# An Antibody Fv Against the Toxin RelE

The surface of the addiction module toxin RelE covered by this antibody Fv took in helices, neighboring strands and the loops between them. It mixed hydrophobic patches with amide side chains and charges of both signs.

Target sequence: MRIYSKSTLIEFWKKNPKSEKQLRAFYSIIKNTEFKNSNEVIALFNTADVVKDGKIIFNICRNDFRLIVKFNYQKHAAFIRFIGTHKEYDKLNIESL

Starting design: VH: QVQLVQSGAEVKKPGSSVKVSCKASGYTFKVYTIEWVRQAPGQGLEWMGIIYPYGQYTDYNQRFKGRVTITADESTSTAYMELSSLRSEDTAVYYCARLYVKNMGLEMLWGQGTLVTVSS VL: DIVMTQTPLSLSVTPGQPASISCRSSQSVQTRHGRLKLHWYLQKPGQSPQLLIYEGSNRISGVPDRFSGSGSGTDFTLKISRVEAEDVGVYYCMQSLQLVKTFGQGTKLEIK

The two are predicted to dock like this:
């Protein structure tokens, strides 16, 4: 999948160094894998929460961080919509992302 | 066929280490996670850890942190679990497993299990 | 870690009769969006565990419809409407809300 964008992840892990290794692995997996649907994504990230509009919520560093990615399986693209702490995540309206 | 085939039973002495292998076939190894679970005789299931073969990212149950190491070899499609400083309480059947998508449904594929016996 | 508590730990059931197994978690295993990260496994004698029901109530392909899962939050139930001899084994609930997955103690189902 094309993934937009790595710079968003880099900016985050510079401020949150404990997240770097897992976010690098996440980016590399998404970049190098063609997913047909959300079930194939969950097969790799089994704690993830699938929500509407192609959005999937990932847990990063156990419960410390949340990553929200919108998938377009037909266009082979993934869009990073949010990355932040669980407190920042709790304040979101995910439907507006 | 999608399969996870584990190495054979082992008998170990306290203080030693064991390394159990899990060979995957029938799918693209680096794309899917491998998880490790153990079951002591007559007891329930205990989750040990996970590896993402791509990038070699691992995470562990804190109960085992420092004693368990999970690795993967993409060239042989094989994951490994090594448990060090063995005690009699580590006597268990050790399973590798992965989440498996079949016909748009979710399933979990298990290896056959590897009995590790720790005795003095 | 989320502690999963099953009751009963053992069941002895006459064939054709119903069975019910309860699973309670120490905290909610439901996501903000209502997805249940609670699953049921059966380990038949001498076999690896097999997934029966995922995310609270969804049967895996090939699992008979006499198996049903229900519940939400912290309280979950697996029901077998009519127990058959092939249902013998140990049933486990498991949560996957957190990375560190945890299982209930198991419920051994036997035939009278």
């Amino acid at each position: 999948m094309r993934i937009y964008s790595k710079s968003t992840l880099i900016e985050f892990w510079k401020k949150n160094p404990k997240s770097e290794k897992q976010l690098r692995a996440f980016y590399s997996i998404i970049k190098n894998t063609e997913f047909k649907n959300s079930n194939e994504v969950i097969a790799l990230f089994n704690t993830a929460d699938v929500v509407k509009d192609g959005k999937i919520i990932f847990n990063i560093c156990r419960n410390d961080f949340r990553l929200i990615v919108k998938f377009n399986y037909q266009k082979h693209a993934a869009f990073i919509r949010f990355i932040g702490t669980h407190k920042e995540y709790d304040k979101l309206n995910i439907e507006s992302l | 066929q999608v399969q996870l085939v584990q190495s054979g039973a082992e008998v170990k002495k306290p203080g030693s280490s064991v390394k159990v292998s899990c060979k995957a076939s029938g799918y693209t190894f680096k794309v899917y996670t491998i998880e490790w679970v153990r079951q002591a005789p007559g007891q329930g299931l205990e989750w040990m850890g996970i590896i993402y073969p791509y990038g070699q990212y691992t995470d562990y149950n804190q109960r085992f942190k420092g004693r368990v190491t999970i690795t993967a070899d993409e060239s042989t499609s094989t994951a490994y679990m090594e448990l060090s400083s063995l005690r009699s309480e580590d006597t268990a059947v050790y399973y590798c497993a992965r989440l498996y998508v079949k016909n748009m449904g979710l399933e979990m594929l298990w290896g056959q299990g590897t009995l590790v016996t720790v005795s003095s | 870690d989320i502690v999963m508590t099953q009751t009963p730990l053992s069941l002895s059931v006459t064939p054709g009769q119903p069975a019910s197994i309860s699973c309670r978690s120490s905290q909610s295993v439901q996501t903000r969006h209502g997805r249940l990260k609670l699953h049921w496994y059966l380990q038949k004698p001498g076999q690896s565990p097999q997934l029966l029901i995922y995310e609270g109530s969804n049967r895996i392909s090939g699992v008979p419809d006499r198996f049903s899962g229900s519940g939400s939050g912290t309280d979950f139930t697996l029901k077998i409407s009519r127990v058959e001899a092939e249902d013998v084994g140990v049933y486990y609930c498991m949560q996957s809300l957190q990375l560190v997955k945890t299982f209930g103690q198991g419920t051994k189902l036997e035939i009278k």

Every structure and every effect on binding described here was computed, and none was measured. Binder residues carry the label HC (heavy chain) or LC (light chain) and are numbered sequentially along each chain.

In the starting model, CDR-H2 lay across the helical stretch from target K21 to N32 and also reached target F45 and R62. CDR-H1 and CDR-H3 met target L44 and A43, CDR-L1 covered the strand from target D49 to V51, and CDR-L3 touched target N46 and R62. Each step made one mutation in the working design, the best variant up to that point.

## Step 1: HC Y54P

With HC Y54P, engagement of the target was predicted to be severely impaired. The CDR-H2 tyrosine had rested against target S28, I29 and N32 and hydrogen-bonded to N32, whereas the proline variant could not be placed reliably on RelE. Proline lacks the aromatic ring and hydroxyl and also restricts the backbone, so both lost contact and a distorted loop may have contributed. The mutation was discarded.

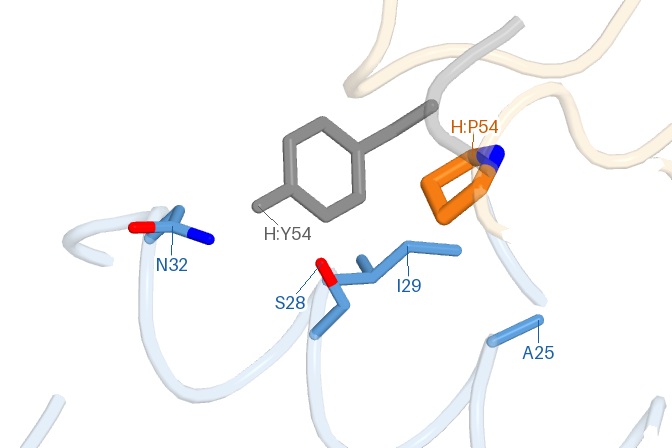
HC Y54P is shown with the old side chain in gray, the new one in orange, and target A25, S28, I29 and N32 in blue. Throughout, dashed lines are the polar contacts of just the one model drawn; the text counts only contacts that most of the models share.

## Step 2: HC V31A

The binder carrying HC V31A roughly matched the working design in predicted binding. This CDR-H1 valine had only grazed target T33 and L44, and alanine made similarly slight contact with target I29. Elsewhere, HC M104 came to rest against target N39. So marginal a side chain probably had little to lose by shrinking. With no clear gain, valine was retained.

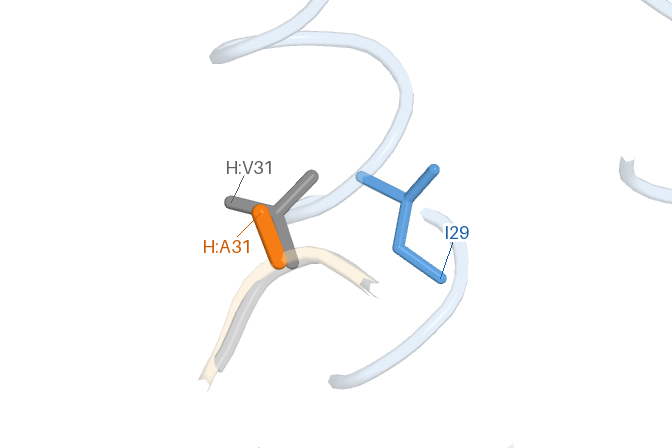
HC V31A is shown near target I29, with the old binder laid onto the new pose.

## Step 3: HC Y57L

Much weaker binding was computed for HC Y57L. The tyrosine, in CDR-H2, had lain against target K21 and Q22 and formed a hydrogen bond with Q22. With leucine, no dependable model of the complex emerged. Leucine offers neither a flat ring nor a polar tip, which suggested that hydrophobicity alone was insufficient here. The working design was unchanged.

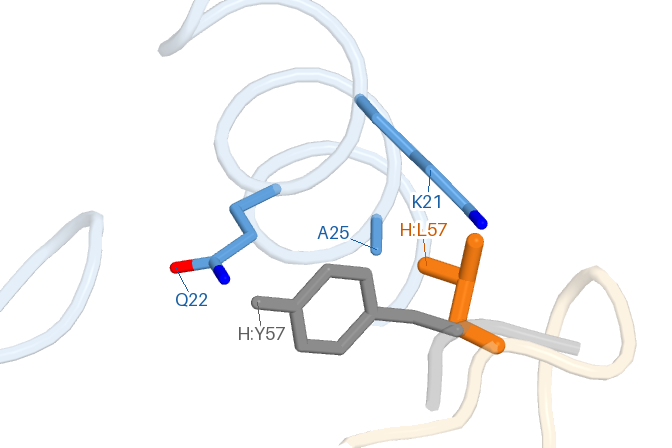
HC Y57L is shown beside target K21, Q22 and A25.

## Step 4: HC Y57W

When the binder took on HC Y57W, its expected hold on the target was greatly weakened. The tyrosine's packing against target K21 and Q22 and its hydrogen bond gave way to an uncertain binding mode. Tryptophan is aromatic and can donate a hydrogen bond, but its larger ring and differently placed donor may not have fitted the same site. It was not adopted.

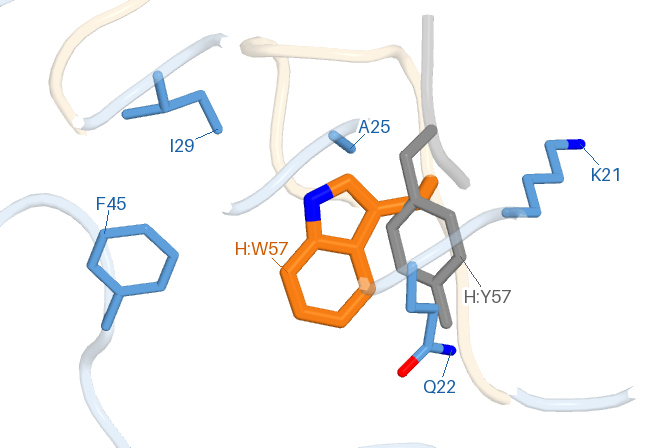
HC Y57W is shown with target K21, Q22, A25, I29 and F45.

## Step 5: HC M104G

The variant bearing HC M104G was predicted to outperform the working design in binding RelE. The CDR-H3 methionine had made no consistent contact, whereas glycine formed a backbone hydrogen bond to target N39. In addition, HC L106 settled against target I42, and HC Q56 gained a backbone hydrogen bond to target K21.

Glycine can adopt backbone angles that are unfavorable for other residues, and this freedom, or simply the removal of bulk, may have let the loop approach the helix more closely. The mutation was carried forward.

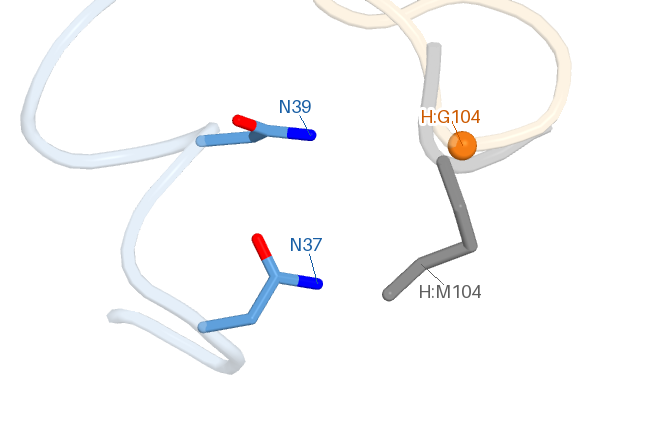
HC M104G is shown near target N37 and N39.

## Step 6: LC R35E

The calculation for LC R35E gave far weaker binding. The CDR-L1 arginine had leaned on target V50, and the glutamate variant found no well-defined position on RelE. The mutation reversed a charge near the acidic target D49, making repulsion a plausible cause, although the shorter side chain may also have packed less well. Arginine was kept.

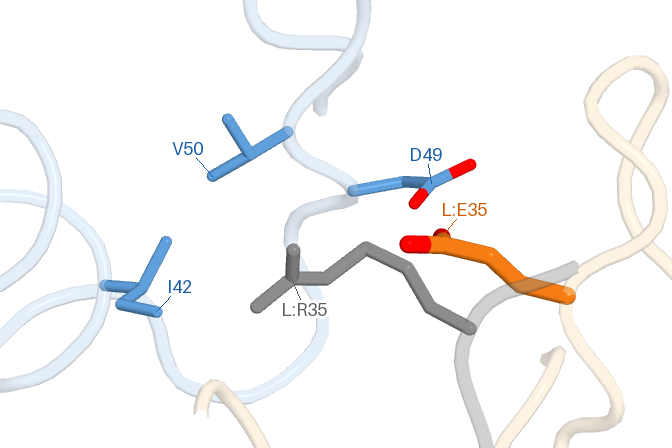
LC R35E is shown with target I42, D49 and V50.

## Step 7: HC Y57D

With HC Y57D, engagement was expected to suffer badly. Where tyrosine had covered target K21 and Q22 and hydrogen-bonded to the latter, aspartate left the complex poorly defined. A carboxylate might seem a good partner for the lysine, but aspartate is short and probably could reproduce neither the ring's packing nor the hydroxyl's reach. The mutation was rejected.

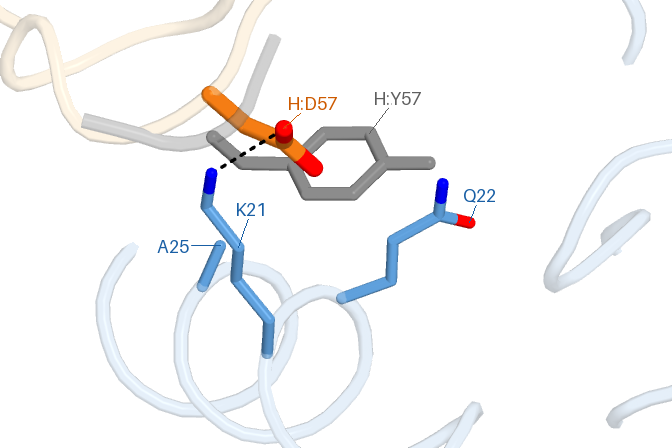
HC Y57D is shown next to target K21, Q22 and A25.

## Step 8: HC Y57F

The binder carrying HC Y57F fell far short of the working design in predicted binding. Phenylalanine preserved the ring that had met target K21 and Q22, yet the variant could not be positioned with any certainty. Because only the hydroxyl was removed, the result pointed to the hydrogen bond with target Q22. A need for that group at that distance would also account for the leucine, tryptophan and aspartate results. Tyrosine stayed.

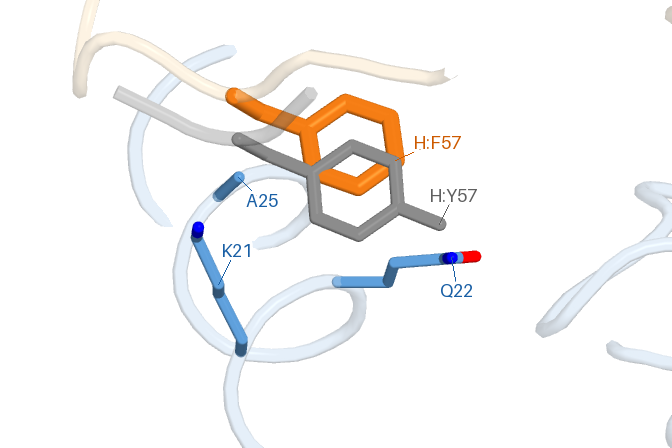
HC Y57F is shown alongside target K21, Q22 and A25.

## Step 9: LC Q30V

Weaker binding was computed for LC Q30V. Neither glutamine nor valine at this CDR-L1 position touched RelE consistently, although HC L99, on the other chain, lost its packing against target N46. The local contacts did not explain the result, and any effect through loop shape remained conjecture. Glutamine was retained.

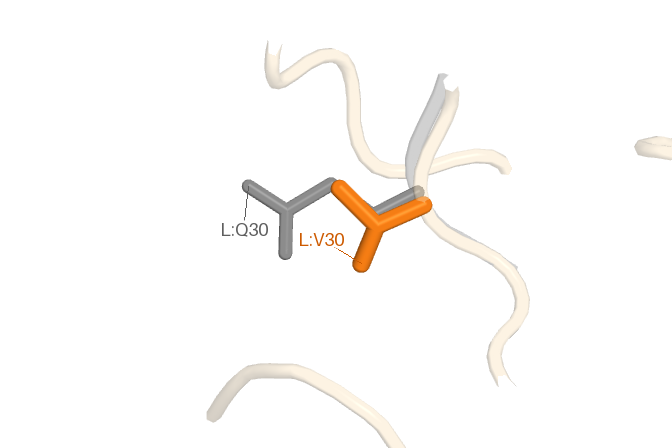
LC Q30V is shown with the old binder laid onto the new pose and no target residue close enough to be drawn.

## Step 10: LC H33V

Once the binder took on LC H33V, its modelled engagement dropped sharply. The CDR-L1 histidine had hydrogen-bonded to target D49 and lain over target D49 and V51. The valine variant had no trustworthy placement. Short and branched near the backbone, valine was probably unable to cover the strand as a flat ring could. The mutation was set aside.

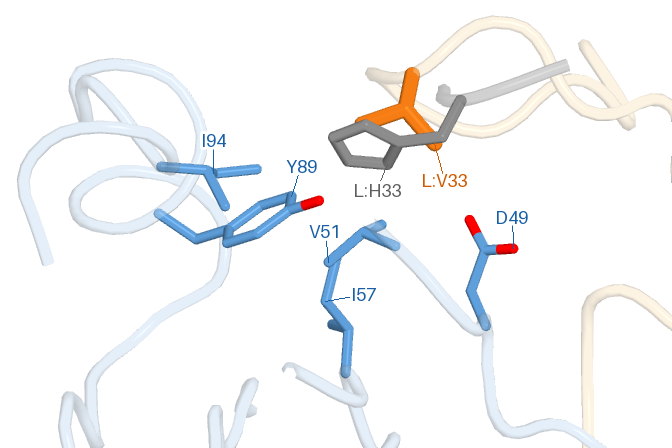
LC H33V is shown with target D49, V51, I57, Y89 and I94.

## Step 11: LC V100Y

The variant with LC V100Y was predicted to underperform the working design by a wide margin. Valine and tyrosine at this CDR-L3 position each only brushed target R62, so the contacts offered no explanation. The large ring may have been hard to accommodate within the binder itself. The working design kept valine.

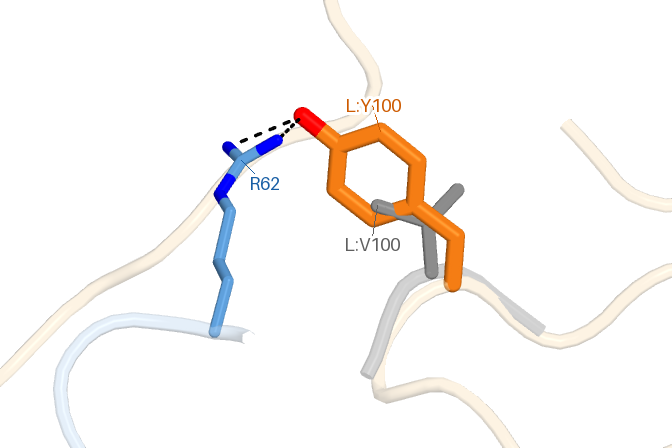
LC V100Y is shown near target R62.

## Step 12: HC D59I

For HC D59I, the computed binding was much weaker. The CDR-H2 aspartate had formed a salt bridge with target R62, and with isoleucine the model reached no convincing complex. A hydrocarbon side chain cannot pair with the arginine's positive charge, so loss of the salt bridge was the likely cause. Aspartate remained.

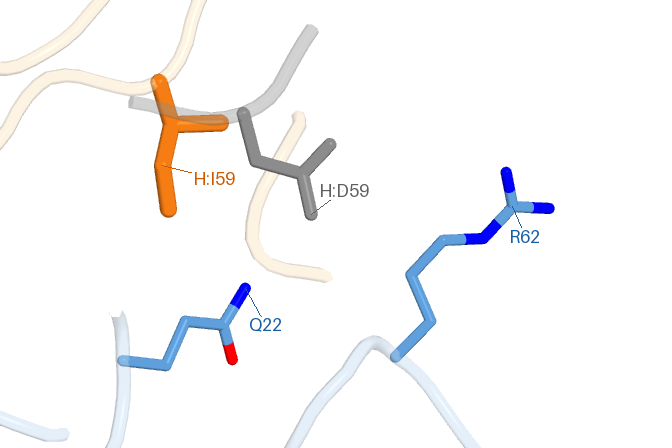
HC D59I is shown with target Q22 and R62.

## Step 13: LC K101T

With LC K101T, engagement of the target was predicted to improve. The CDR-L3 lysine had hydrogen-bonded to target N46, whereas threonine made no lasting contact, so the contacts alone did not account for the gain. Confining a long, charged side chain at an interface costs both flexibility and hydration, and the hydrogen bond may not have repaid that cost. The mutation joined HC M104G in the working design.

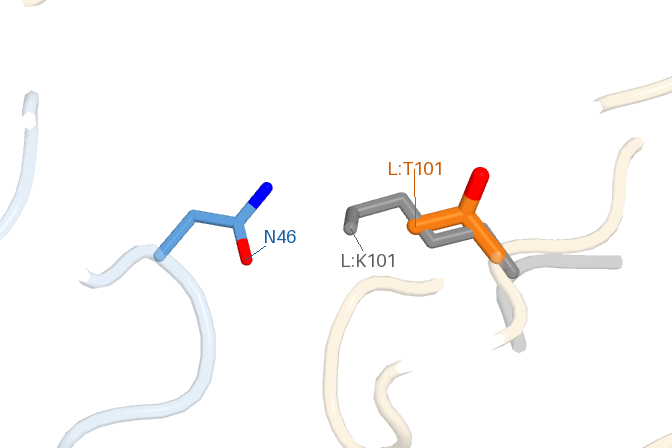
LC K101T is shown beside target N46.

## Step 14: LC H33F

The binder bearing LC H33F was about level with the working design in modelled binding. Phenylalanine gave up the histidine's side-chain hydrogen bond to target D49 but bonded to that residue through the backbone. It still covered target D49 and V51 and now reached target I57 and I94. Its neighbor LC R32 gained backbone-mediated hydrogen bonds with target D49 and L92.

The added contacts apparently offset the lost one. Taken with the valine result, this suggested that the site favored a flat ring. Histidine stayed, since the exchange brought no clear advantage.

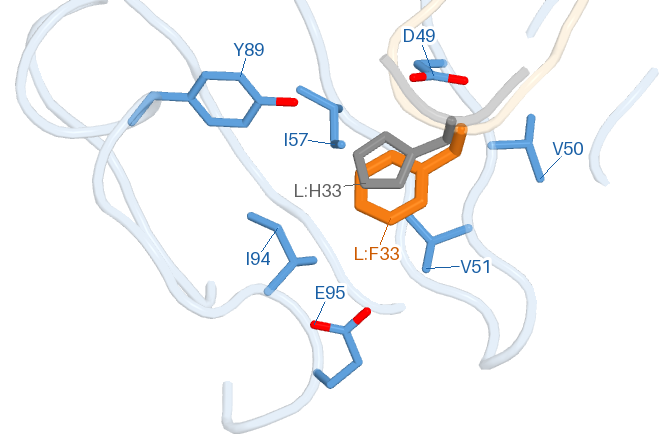
LC H33F is shown among target residues including D49, V51, I57 and I94.

## Step 15: LC V100P

Tighter binding was computed for LC V100P. Like valine, proline scarcely reached target R62, but the adjacent LC L99 gained a backbone hydrogen bond to that arginine and packing against target T47. HC P53 also met target I29. In exchange, HC Y54 lost its hydrogen bond to the side chain of target N32, and HC L106 left target I42.

Proline may have held CDR-L3 in a shape that presented its neighbor well. A mainly structural role would also fit the poor result with bulky tyrosine at this position. The mutation entered the working design.

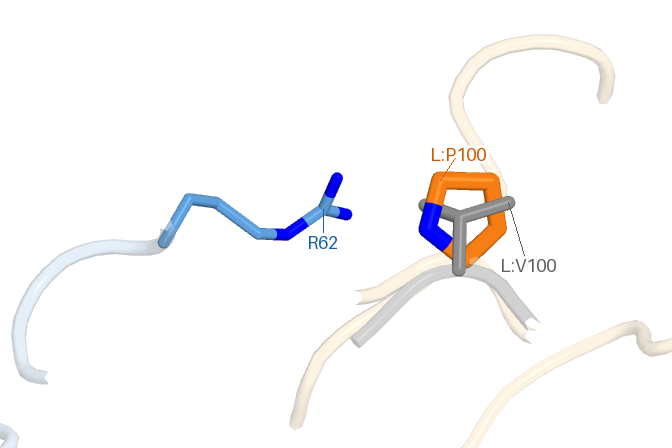
LC V100P is shown next to target R62.

## Step 16: HC Y52F

When the binder took on HC Y52F, its predicted engagement was strongly impaired. Phenylalanine in CDR-H2 rested on target I29 and F45, just as tyrosine had. Elsewhere, HC P53 lost contact with target I29 and LC H33 lost a backbone hydrogen bond to target D49, while HC L106 regained target I42. The local contacts did not explain so large a loss, though the hydroxyl may have helped organize the binder's own loops. Tyrosine was kept.

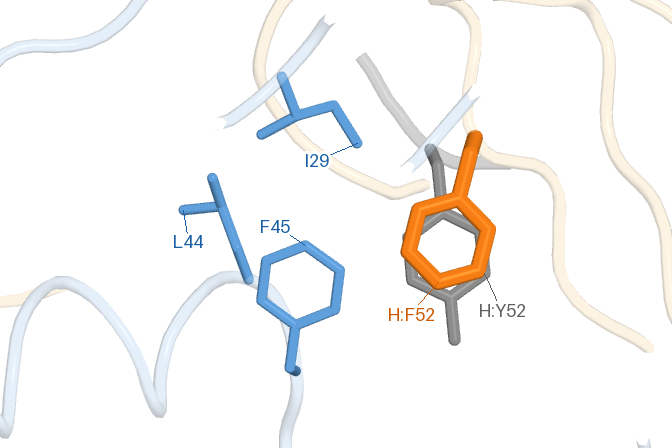
HC Y52F is shown with target I29, L44 and F45.

## Step 17: HC Y54A

The variant carrying HC Y54A trailed the working design in predicted binding. Tyrosine had covered target I29 and N32 and hydrogen-bonded to the backbone of N32. Alanine reached only target I29, and HC P53 lost its contact with that residue. The penalty was milder than that of proline in the starting design, consistent with both mutations removing useful contacts and proline also straining the loop. The mutation was not kept.

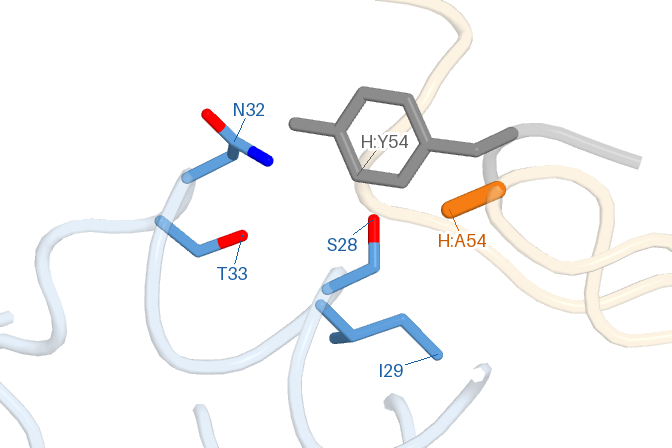
HC Y54A is shown beside target S28, I29, N32 and T33.

## Step 18: LC L97T

The calculation for LC L97T gave weaker binding. The CDR-L3 leucine had lightly touched target T47 and N59, and threonine formed a backbone hydrogen bond to target N59. HC E35 gained a hydrogen bond to target N46, while HC D59 and HC L106 gained packing against target R62 and I42, respectively.

However, LC H33 lost both its packing and its backbone hydrogen bond with target D49. The loosened fit on the strand may have outweighed the additions. Leucine was retained.

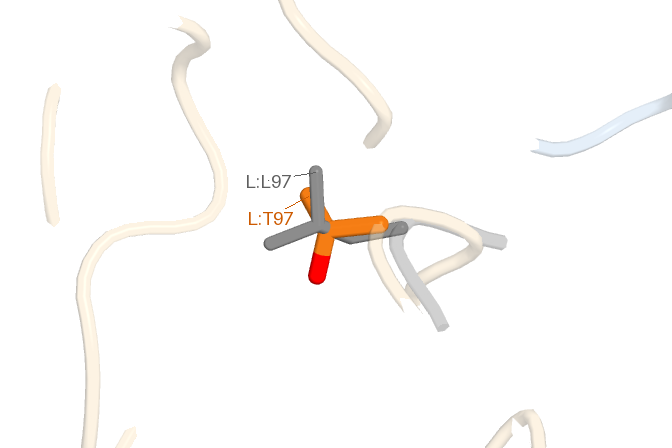
LC L97T is shown with no target residue close enough to be drawn.

## The final design

The best design combined HC M104G, LC K101T and LC V100P. It was predicted to bind far better than the starting design, and its interface was modelled with confidence.

Final design: VH: QVQLVQSGAEVKKPGSSVKVSCKASGYTFKVYTIEWVRQAPGQGLEWMGIIYPYGQYTDYNQRFKGRVTITADESTSTAYMELSSLRSEDTAVYYCARLYVKNGGLEMLWGQGTLVTVSS VL: DIVMTQTPLSLSVTPGQPASISCRSSQSVQTRHGRLKLHWYLQKPGQSPQLLIYEGSNRISGVPDRFSGSGSGTDFTLKISRVEAEDVGVYYCMQSLQLPTTFGQGTKLEIK

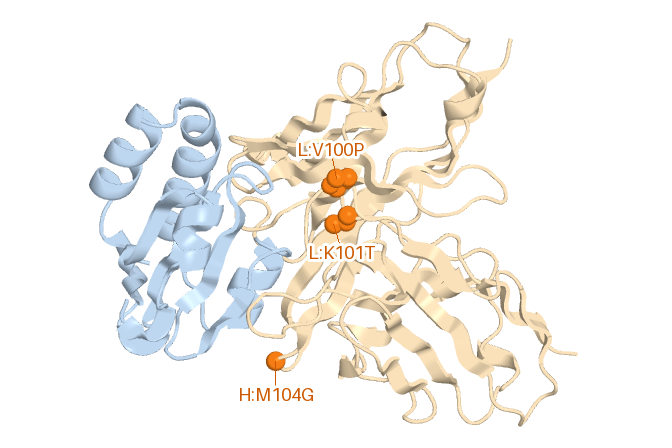
The whole final complex is shown with the target in pale blue, the binder in pale orange, and the side chains that differ from the start as orange spheres.

## What RelE wants from a binder

Along the helix from target K21 to N32, the predictions favored tyrosines in CDR-H2: HC Y57 at target K21, Q22 and A25, HC Y52 at target I29 and the nearby F45, and HC Y54 at target I29 and N32. They also favored an acidic partner, HC D59, for target R62. Over the strand from target D49 to V51, they preferred a flat ring at LC 33, either histidine or phenylalanine, and arginine over glutamate at LC 35.

The predicted gains came from compact residues at positions with little direct side-chain contact in the final model. Glycine at HC 104 offered its backbone to target N39, proline at LC 100 appeared to support the contacts of LC L99 with target T47 and R62, and threonine was preferred to lysine at LC 101.

The predictions argued against removing the hydroxyl of HC Y52 or HC Y57, removing the ring of HC Y54, making HC 59 hydrophobic, or placing valine at LC 33, an acid at LC 35 or a large ring at LC 100. They also favored keeping LC Q30 and LC L97, even though these residues made little or no contact with RelE.